# A nanobody against the endoribonuclease YoeB

This site on YoeB, an endoribonuclease from Lachnospiraceae, mixes greasy and charged chemistry at close range. Methionine, valine and isoleucine side chains lie on its strands, bordered by acidic residues on a helix and by loops that offer both aromatic rings and polar groups. A binder has to cover the nonpolar surface without stranding the charges around it.

The target sequence, which may be one domain of the protein, is: MRNLMWQSDAWQEYLEFQSNKTMLKRINLLLKDVMRNGYDASYGKVELLKGDFTGYASIRIDQKNRIIFEADESMVVVIQCGNHYKDH

The starting binder, a 119-residue nanobody (VHH), is: QVQLVESGGGLVQAGGSLRLSCAASGITLSNYDNGWYRQAPGKERELVAGIRLYLGSTYYADSVKGRFTISRDNAKNTVYLQMNSLKPEDTAVYYCAAFGVSRNYKTYWGQGTQVTVSS

Modelled complex:
């Protein structure tokens, strides 16, 4: 199981979900799956990003919210958690 | 006064090599995602290579994979692009970029350096 690192803005975005139990439960399930399986996570749909975000991946929380991350063999780094994904 | 200054461009024969440098001042490059882009006349600017801030993962356009290598020297605040087995299709102006990964998101671009590959 990989370690989990939060970019500081992503951590603040994650904390904003604390009052939304349904969303928090889903986010935590997705993160557990990514920590175990990296880009092979199957609970949500992992999409490898292109353009200025090449090297990152997204996984859907719901219709408008995403987790943006990168992973290697030992680490998952979350750079966004919410409705902030935009092209450069 | 953020500056990204590319150097190392020039005219080279097909099959040759060049090493581009991008020296930064006013920012610390290792706090940004770093990338190299290129733009040929009449074409849209395209990603060539990048290096991610946290994990140091590198990625490349398919057209340059296996031929180009991005690297970073944090002590010199400089990012490099080693370009081997150059082809005429690699002819372009090459730009260095630094991308912020936080909500105070800023992108900085260099002025560009010309690379011309003759057949």
């Amino acid at each position: 199981m990989r370690n989990l690192m939060w970019q500081s803005d992503a951590w603040q975005e994650y904390l904003e979900f604390q009052s939304n139990k349904t969303m928090l439960k889903r986010i935590n399930l997705l993160l557990k799956d990514v920590m175990r399986n990296g880009y092979d996570a199957s609970y949500g749909k992992v999409e490898l990003l292109k353009g200025d975000f090449t090297g990152y991946a997204s996984i859907r929380i719901d219709q408008k919210n995403r987790i943006i991350f990168e992973a290697d063999e030992s680490m998952v780094v979350v750079i966004q958690c919410g409705n902030h994904y935009k092209d450069h | 006064q953020v500056q990204l200054v590319e150097s190392g461009g020039g005219l080279v024969q097909a099959g040759g090599s060049l090493r581009l440098s991008c020296a930064a001042s006013g920012i610390t490059l290792s706090n940004y995602d770093n990338g190299w882009y290129r733009q040929a006349p009449g074409k849209e600017r395209e990603l060539v290579a990048g290096i991610r801030l946290y994990l140091g993962s590198t990625y490349y356009a398919d057209s340059v994979k296996g031929r180009f290598t991005i690297s970073r020297d944090n002590a010199k605040n400089t990012v490099y692009l080693q370009m081997n087995s150059l082809k005429p299709e690699d002819t372009a102006v090459y730009y260095c970029a630094a991308f912020g990964v936080s909500r105070n998101y800023k992108t900085y671009w260099g002025q560009g350096t010309q690379v011309t590959v003759s057949s």

All structures and binding effects here come from computation, not experiment. Numbering runs sequentially along each chain and follows no antibody scheme. Each candidate is built from and compared with the reference, the best design so far. Substitutions are always in the binder.

## The target's loop and strands

The first candidate carries F99I, G100D and V101A in CDR3. Binder F99 rests on target D52, G100 has no steady contact, and V101 grazes target Q7, Y56 and I79. The predicted interface is about as stable as before, so the starting design remains the reference. I99 loses the contact, D100 makes none, and A101 settles against target Y56. The phenylalanine may contribute little, or the changes may offset one another.

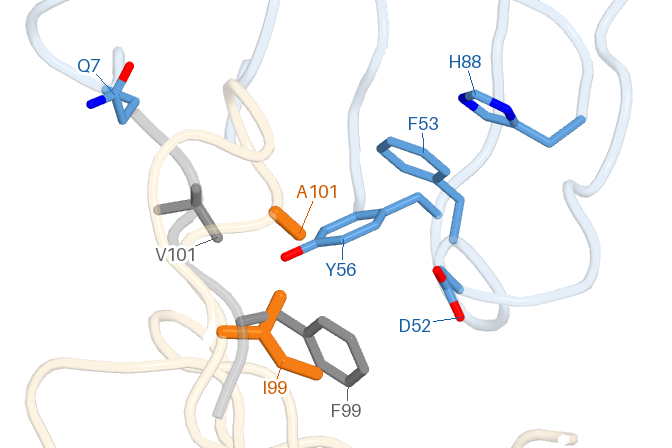
V101A and F99I near target Q7, D52 and Y56, with old side chains in gray, new ones in orange and target residues in blue. The close-ups each come from a single predicted structure, whose polar contacts are dashed; the text goes by what most predictions agree on, which may be fewer bonds.

The next combines D33V, R52P, F99W and Y105R. In CDR1, D33 hydrogen-bonds to target Y56 and lies against it. In CDR2, R52 bonds to the backbone of target T54 and lies across Y56 and E70. Binder F99 touches target D52, while Y105 has no steady partner. Predicted binding deteriorates sharply, and the set is dropped. No reliable pose emerges. Valine and proline cannot supply the side-chain hydrogen bonds they replace, a plausible but unisolated cause.

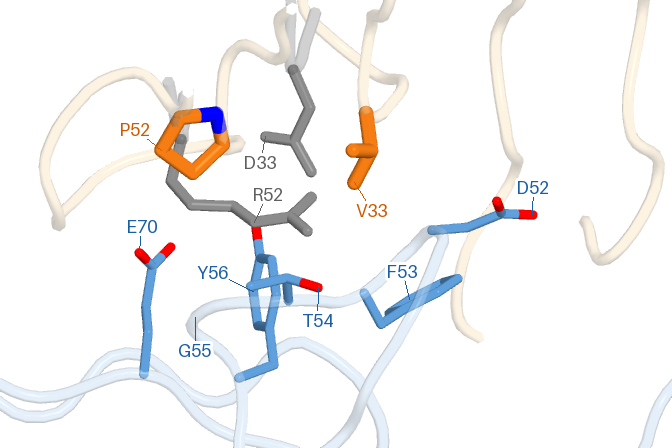
R52P and D33V beside target T54, Y56 and E70.

Y54F, L55F, F99I and T107I come together. Binder Y54 covers target M5, Q7, V77 and I79, and L55 nestles among target E70, A71, D72, M75 and V77. Binder F99 meets target D52, and T107 makes no steady contact. The computed call is weaker binding, and the reference stands. Both new phenylalanines keep their predecessors' partners, while framework L47 leaves target T54 and CDR3 gains contacts with target I79 and D9. Since F99I was tolerated in an earlier set, suspicion leans toward CDR2, though the contacts do not settle it.

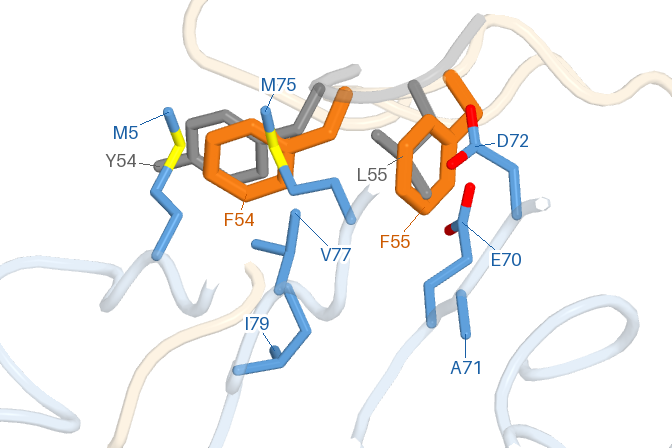
L55F and Y54F against target M5, E70, M75, V77 and I79.

R52N, Y54R and Y59D all alter CDR2. Binder R52 holds the backbone of target T54, Y54 covers the patch around target M5 and V77, and Y59 rests on target T54 and G55. Modelled recognition is far poorer, and the variant is discarded. It cannot be placed with confidence. Shortening the arginine and putting charges where aromatic rings lay could each disrupt the fit.

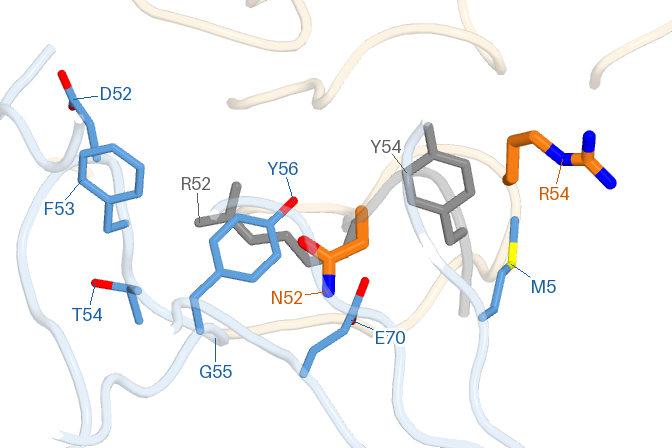
Y54R and R52N, laid onto the earlier design's pose, near target M5, T54, Y56 and E70.

## CDR3 and the acidic helix

Another candidate introduces T58K, G100S and V101P. Binder T58 and G100 have no steady contacts, and V101 only brushes target Q7, Y56 and I79. The set is predicted to outperform the reference and takes its place. The new residues themselves touch little, but binder S102 now hydrogen-bonds to target D9, and R103 to target Q80 and the backbone of N83. Binder D33 packs less on target Y56. Replacing glycine and adding proline both restrict a backbone, so the pair may hold CDR3 in a useful shape, although no substitution is tested separately.

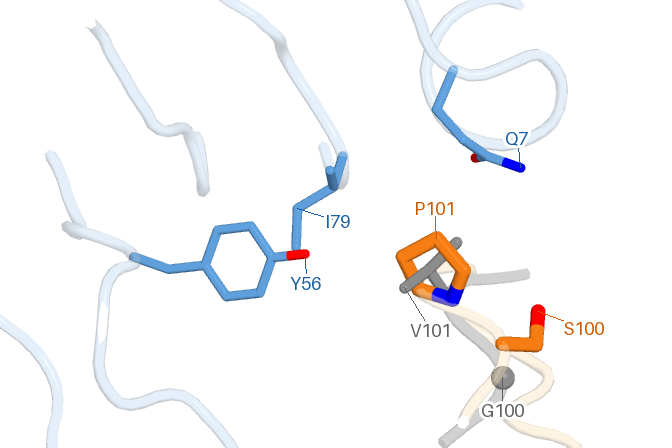
V101P and G100S near target Q7, Y56 and I79.

On this reference come Y54L, R103K and Y105F. Binder Y54 covers target M5, Q7 and V77, and Y105 leans on target F53. Binder R103 forms a salt bridge with target E13 alongside its bonds to Q80 and N83. The modelled interface is much less stable, and none of these is kept. There is no dependable pose to inspect. Lysine keeps the charge but lacks arginine's broad hydrogen-bonding head, which may matter, as may the lost ring at binder position 54.

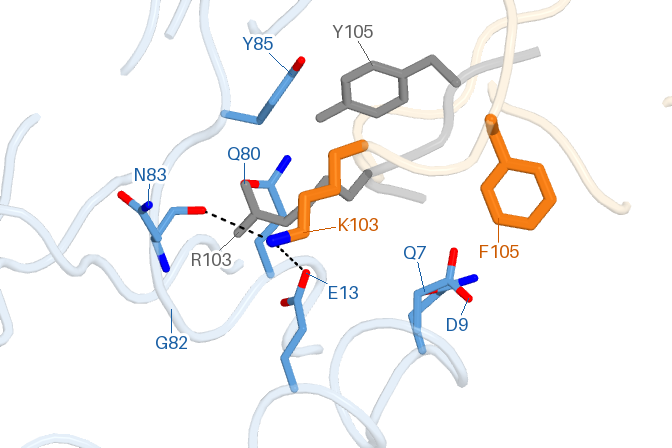
R103K and Y105F near target D9, E13, Q80 and N83.

P101E changes only the proline, which lightly touches target Y56 and I79. Computed binding deteriorates, so proline stays. Glutamate grazes the same residues. Binder S102 packs less on target D9, although S57 gains a bond to target E70 and Y59 a contact with target G55. A looser loop, or a charge beside nonpolar side chains, could explain the cost.

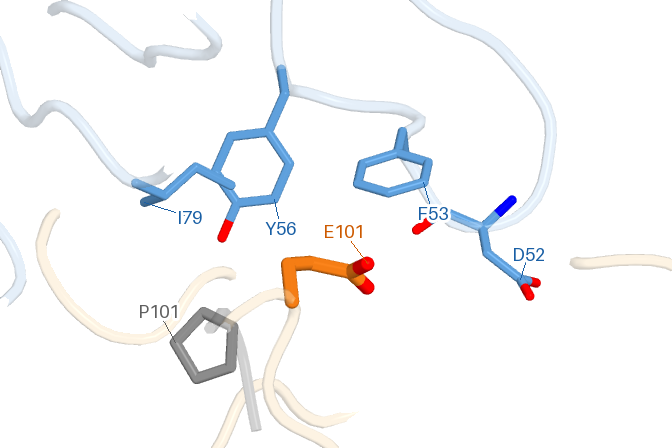
P101E beside target Y56 and I79.

The following set is L55V, P101L, S102D and R103K. Binder L55 occupies the hollow by target M75 and V77, P101 skims target Y56 and I79, S102 bonds to target D9, and R103 pairs with target E13. The prediction calls for much weaker binding, leaving the reference in place. No convincing complex forms in the model. Aspartate at position 102 would face target D9, making repulsion one of several possible causes.

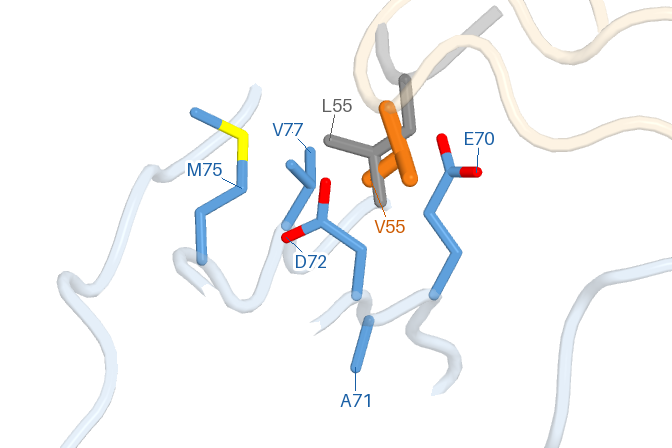
L55V among target E70, A71, D72, M75 and V77.

L55W, S102N and N104R follow. Binder L55 sits in its hollow, S102 bonds to target D9, and N104 just reaches that aspartate. Recognition is predicted to be poorer, and the set is passed over. Yet W55 adds a hydrogen bond to target D72, N102 bonds to target E13 and the I79 backbone, and R104 forms a salt bridge with E13. The pose also shifts, with binder R52, Y54 and R103 losing packing on target F53, Q7 and E13 respectively. The larger side chains may win their contacts at the expense of the overall fit.

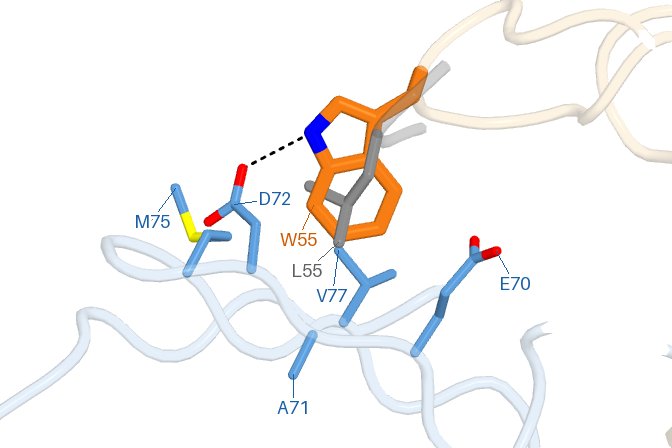
L55W among target E70, D72, M75 and V77.

## The margins of the site

D33Y, L55Q, S57D and N104D span the CDRs. Binder D33 bonds to target Y56, L55 lies against target M75 and V77, and S57 and N104 graze target E70 and D9 respectively. This candidate is computed to fall far below the reference and is set aside. Its pose is unresolved. Both new aspartates would approach target acids, and glutamine would bring a polar group into a partly greasy hollow, so several causes are plausible.

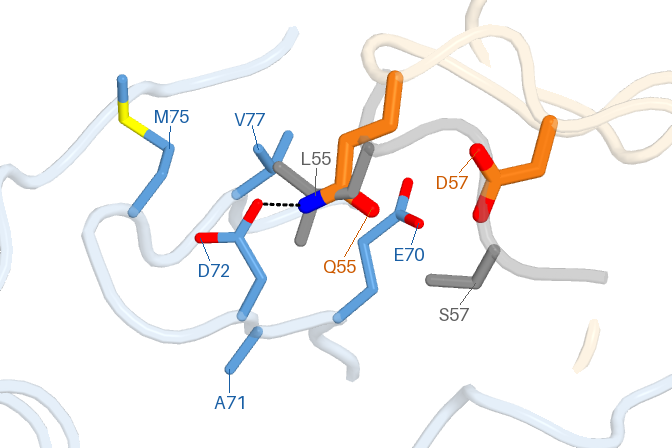
L55Q and S57D near target E70, D72, M75 and V77.

L53R and G56L in CDR2 join K106V and T107I in CDR3. None of the original residues touches the target steadily. The predicted interface is more stable, and this becomes the reference. Of the new residues, only I107 reaches the target, brushing D52. Binder S57 gains a bond to target E70 and P101 settles onto target F53 and Y56, while R103 gives up its bonds to target Q80 and N83 and R52 leaves target F53. The benefit seems indirect, perhaps through loop shape, and belongs to the whole set.

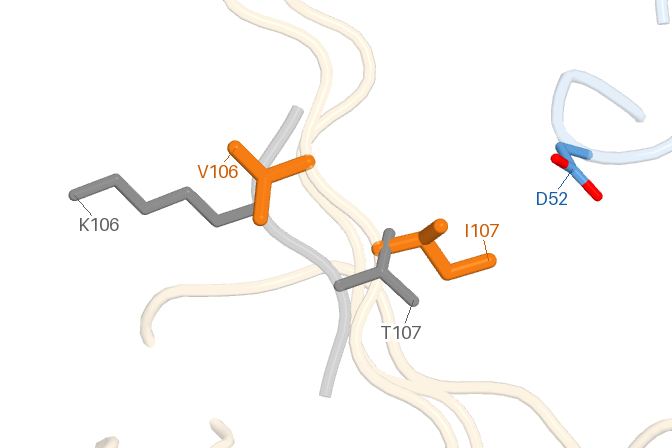
T107I and K106V near target D52.

## The loop around target T54

The next candidate carries R52K, Y59H and Y105N. Binder R52 bonds to the backbones of target D52 and T54, Y59 rests on target T54, and Y105 bonds to target D52 while touching F53. Predicted binding remains comparable, and the reference is retained. K52 keeps the bond to target T54 and the packing on Y56 and E70. H59 moves to target G55, N105 hardly reaches target F53, and framework L47 meets target T54. Lysine appears to preserve enough of the arginine's role here.

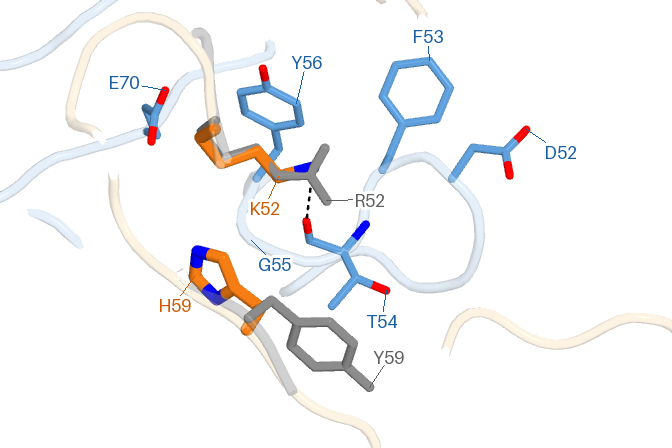
R52K and Y59H along target D52, T54, G55 and Y56.

Y59V alone replaces the tyrosine that rests on target T54. The computed call is stronger binding, and valine enters the reference. It touches the same threonine, and nothing else visibly changes, so the contacts do not explain the gain. A compact nonpolar side chain may simply sit more easily against this loop.

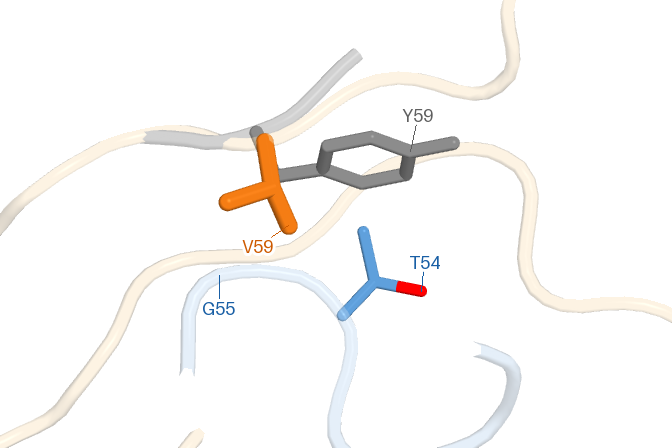
Y59V beside target T54 and G55.

## Around target D9

N104Y replaces an asparagine that now hydrogen-bonds to target D9. Modelled recognition is intact but no better, so asparagine stays. Tyrosine packs against the aspartate instead, which suggests that the bond is dispensable or that packing makes up for it.

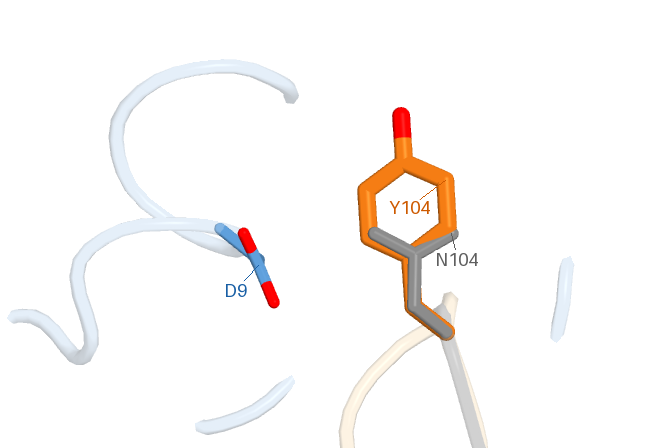
N104Y beside target D9.

S102E changes the serine that lies against target D9 and bonds to it. The variant is predicted to underperform the reference and is not adopted. Glutamate bonds to target Q7 but still lies on D9, and binder N104 also loses its bond to that residue. Trading a small hydrogen-bond donor for a like charge probably accounts for the loss.

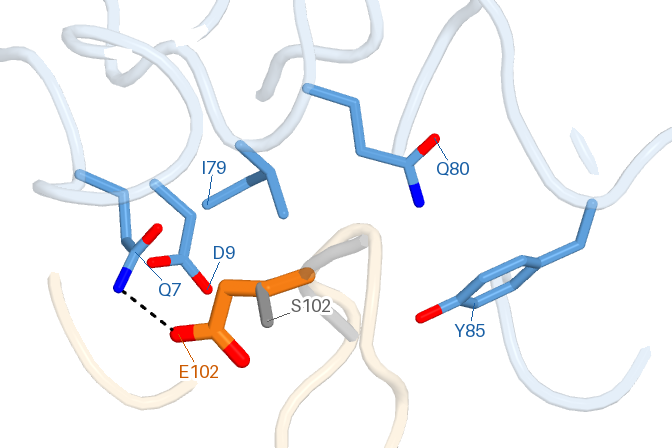
S102E near target Q7, D9 and Q80.

## The strand hollow and neighbouring contacts

L55I swaps in an isomer of the leucine held by target E70, A71, D72, M75 and V77. The modelled interface is less stable, so leucine is kept. Isoleucine touches the same residues, leaving the contacts uninformative. Its branch lies closer to the backbone and may suit the hollow or the CDR2 turn less well.

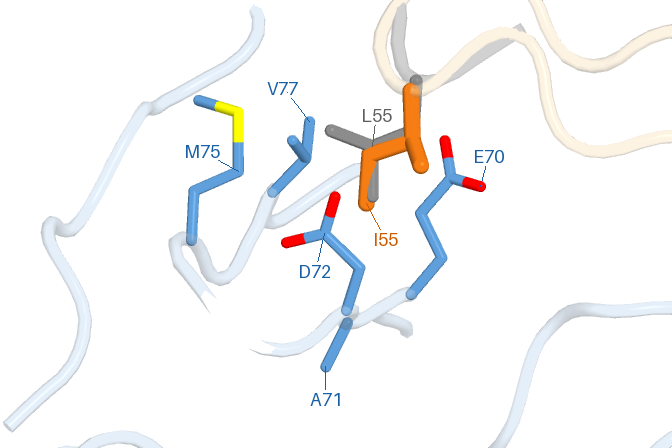
L55I among target E70, A71, D72, M75 and V77.

F99V removes a ring that by now only grazes target D52. Computed binding is comparable, and the reference is unchanged. Valine has no steady contact. Framework L47 moves against target D52, while binder Y105 loses its bond to it. As with F99I, the ring seems to matter little.

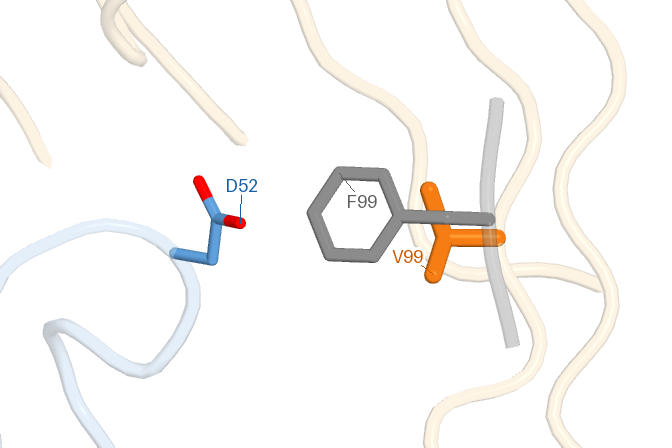
F99V near target D52.

D33L, Y54M, L55V and R103K make up another set. Binder D33 bonds to target Y56, Y54 and L55 cover the strands, and R103 forms salt bridges with target E13 and E16. The prediction is for far weaker binding, and the set is rejected. No trustworthy pose results. Several established contacts are disturbed at once, so their shares of the loss cannot be separated.

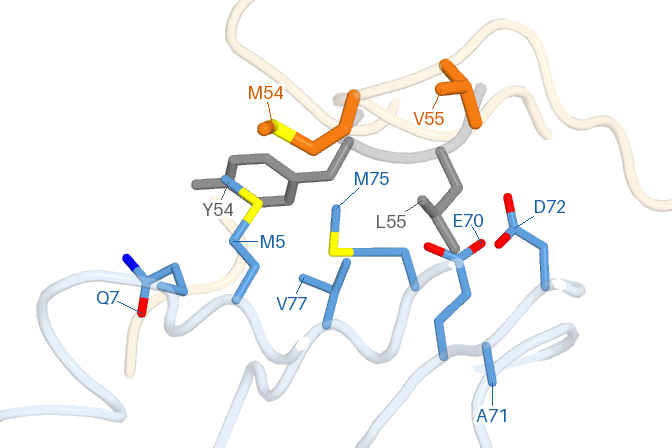
L55V and Y54M, laid onto the earlier design's pose, near target M5, Q7, M75 and V77.

## What the site asks of a binder

The best design carries L53R, G56L, T58K, Y59V, G100S, V101P, K106V and T107I. It is predicted to bind far better than the start, with moderate confidence in its modelled interface.

Its sequence is: QVQLVESGGGLVQAGGSLRLSCAASGITLSNYDNGWYRQAPGKERELVAGIRRYLLSKVYADSVKGRFTISRDNAKNTVYLQMNSLKPEDTAVYYCAAFSPSRNYVIYWGQGTQVTVSS

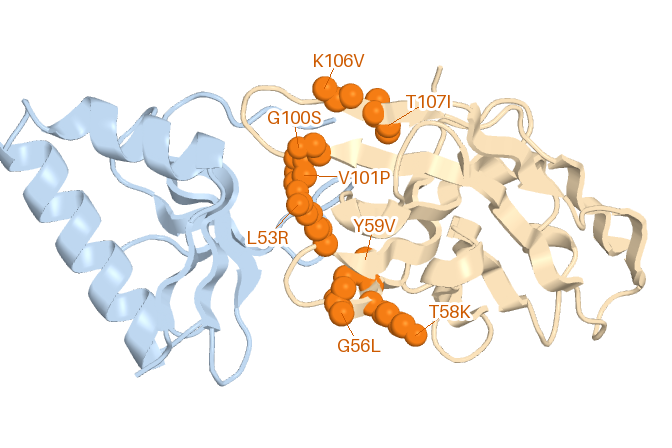
The final complex, with the target in pale blue, the binder in pale orange and side chains that differ from the start as orange spheres.

On the target's strands, the predictions favor binder Y54 over M5, Q7 and V77, and binder L55 in the hollow by M75. Even isoleucine is a poorer substitute for that leucine, while the evidence for the tyrosine comes only from combined substitutions.

Along the target's loop, they favor keeping binder D33 bonded to target Y56, a long basic residue at position 52 to reach the target backbone, and a compact valine at 59. Framework Y37 and CDR3 Y105 bond to target D52, though positions 105, 104 and 99 all tolerate some change.

Toward the acidic helix, they favor proline at binder position 101, a small donor at 102 for target D9, and arginine at 103 for target E13 and E16. Every candidate containing R103K is predicted to fare far worse, but it is never tested alone.

The predictions argue against acids at binder positions 101 and 102, reshaping L55, and replacing several anchoring residues at once. Extra contacts do not guarantee a better predicted interface, and positions that scarcely touch the target are worth exploring, since they may shape the loops that do.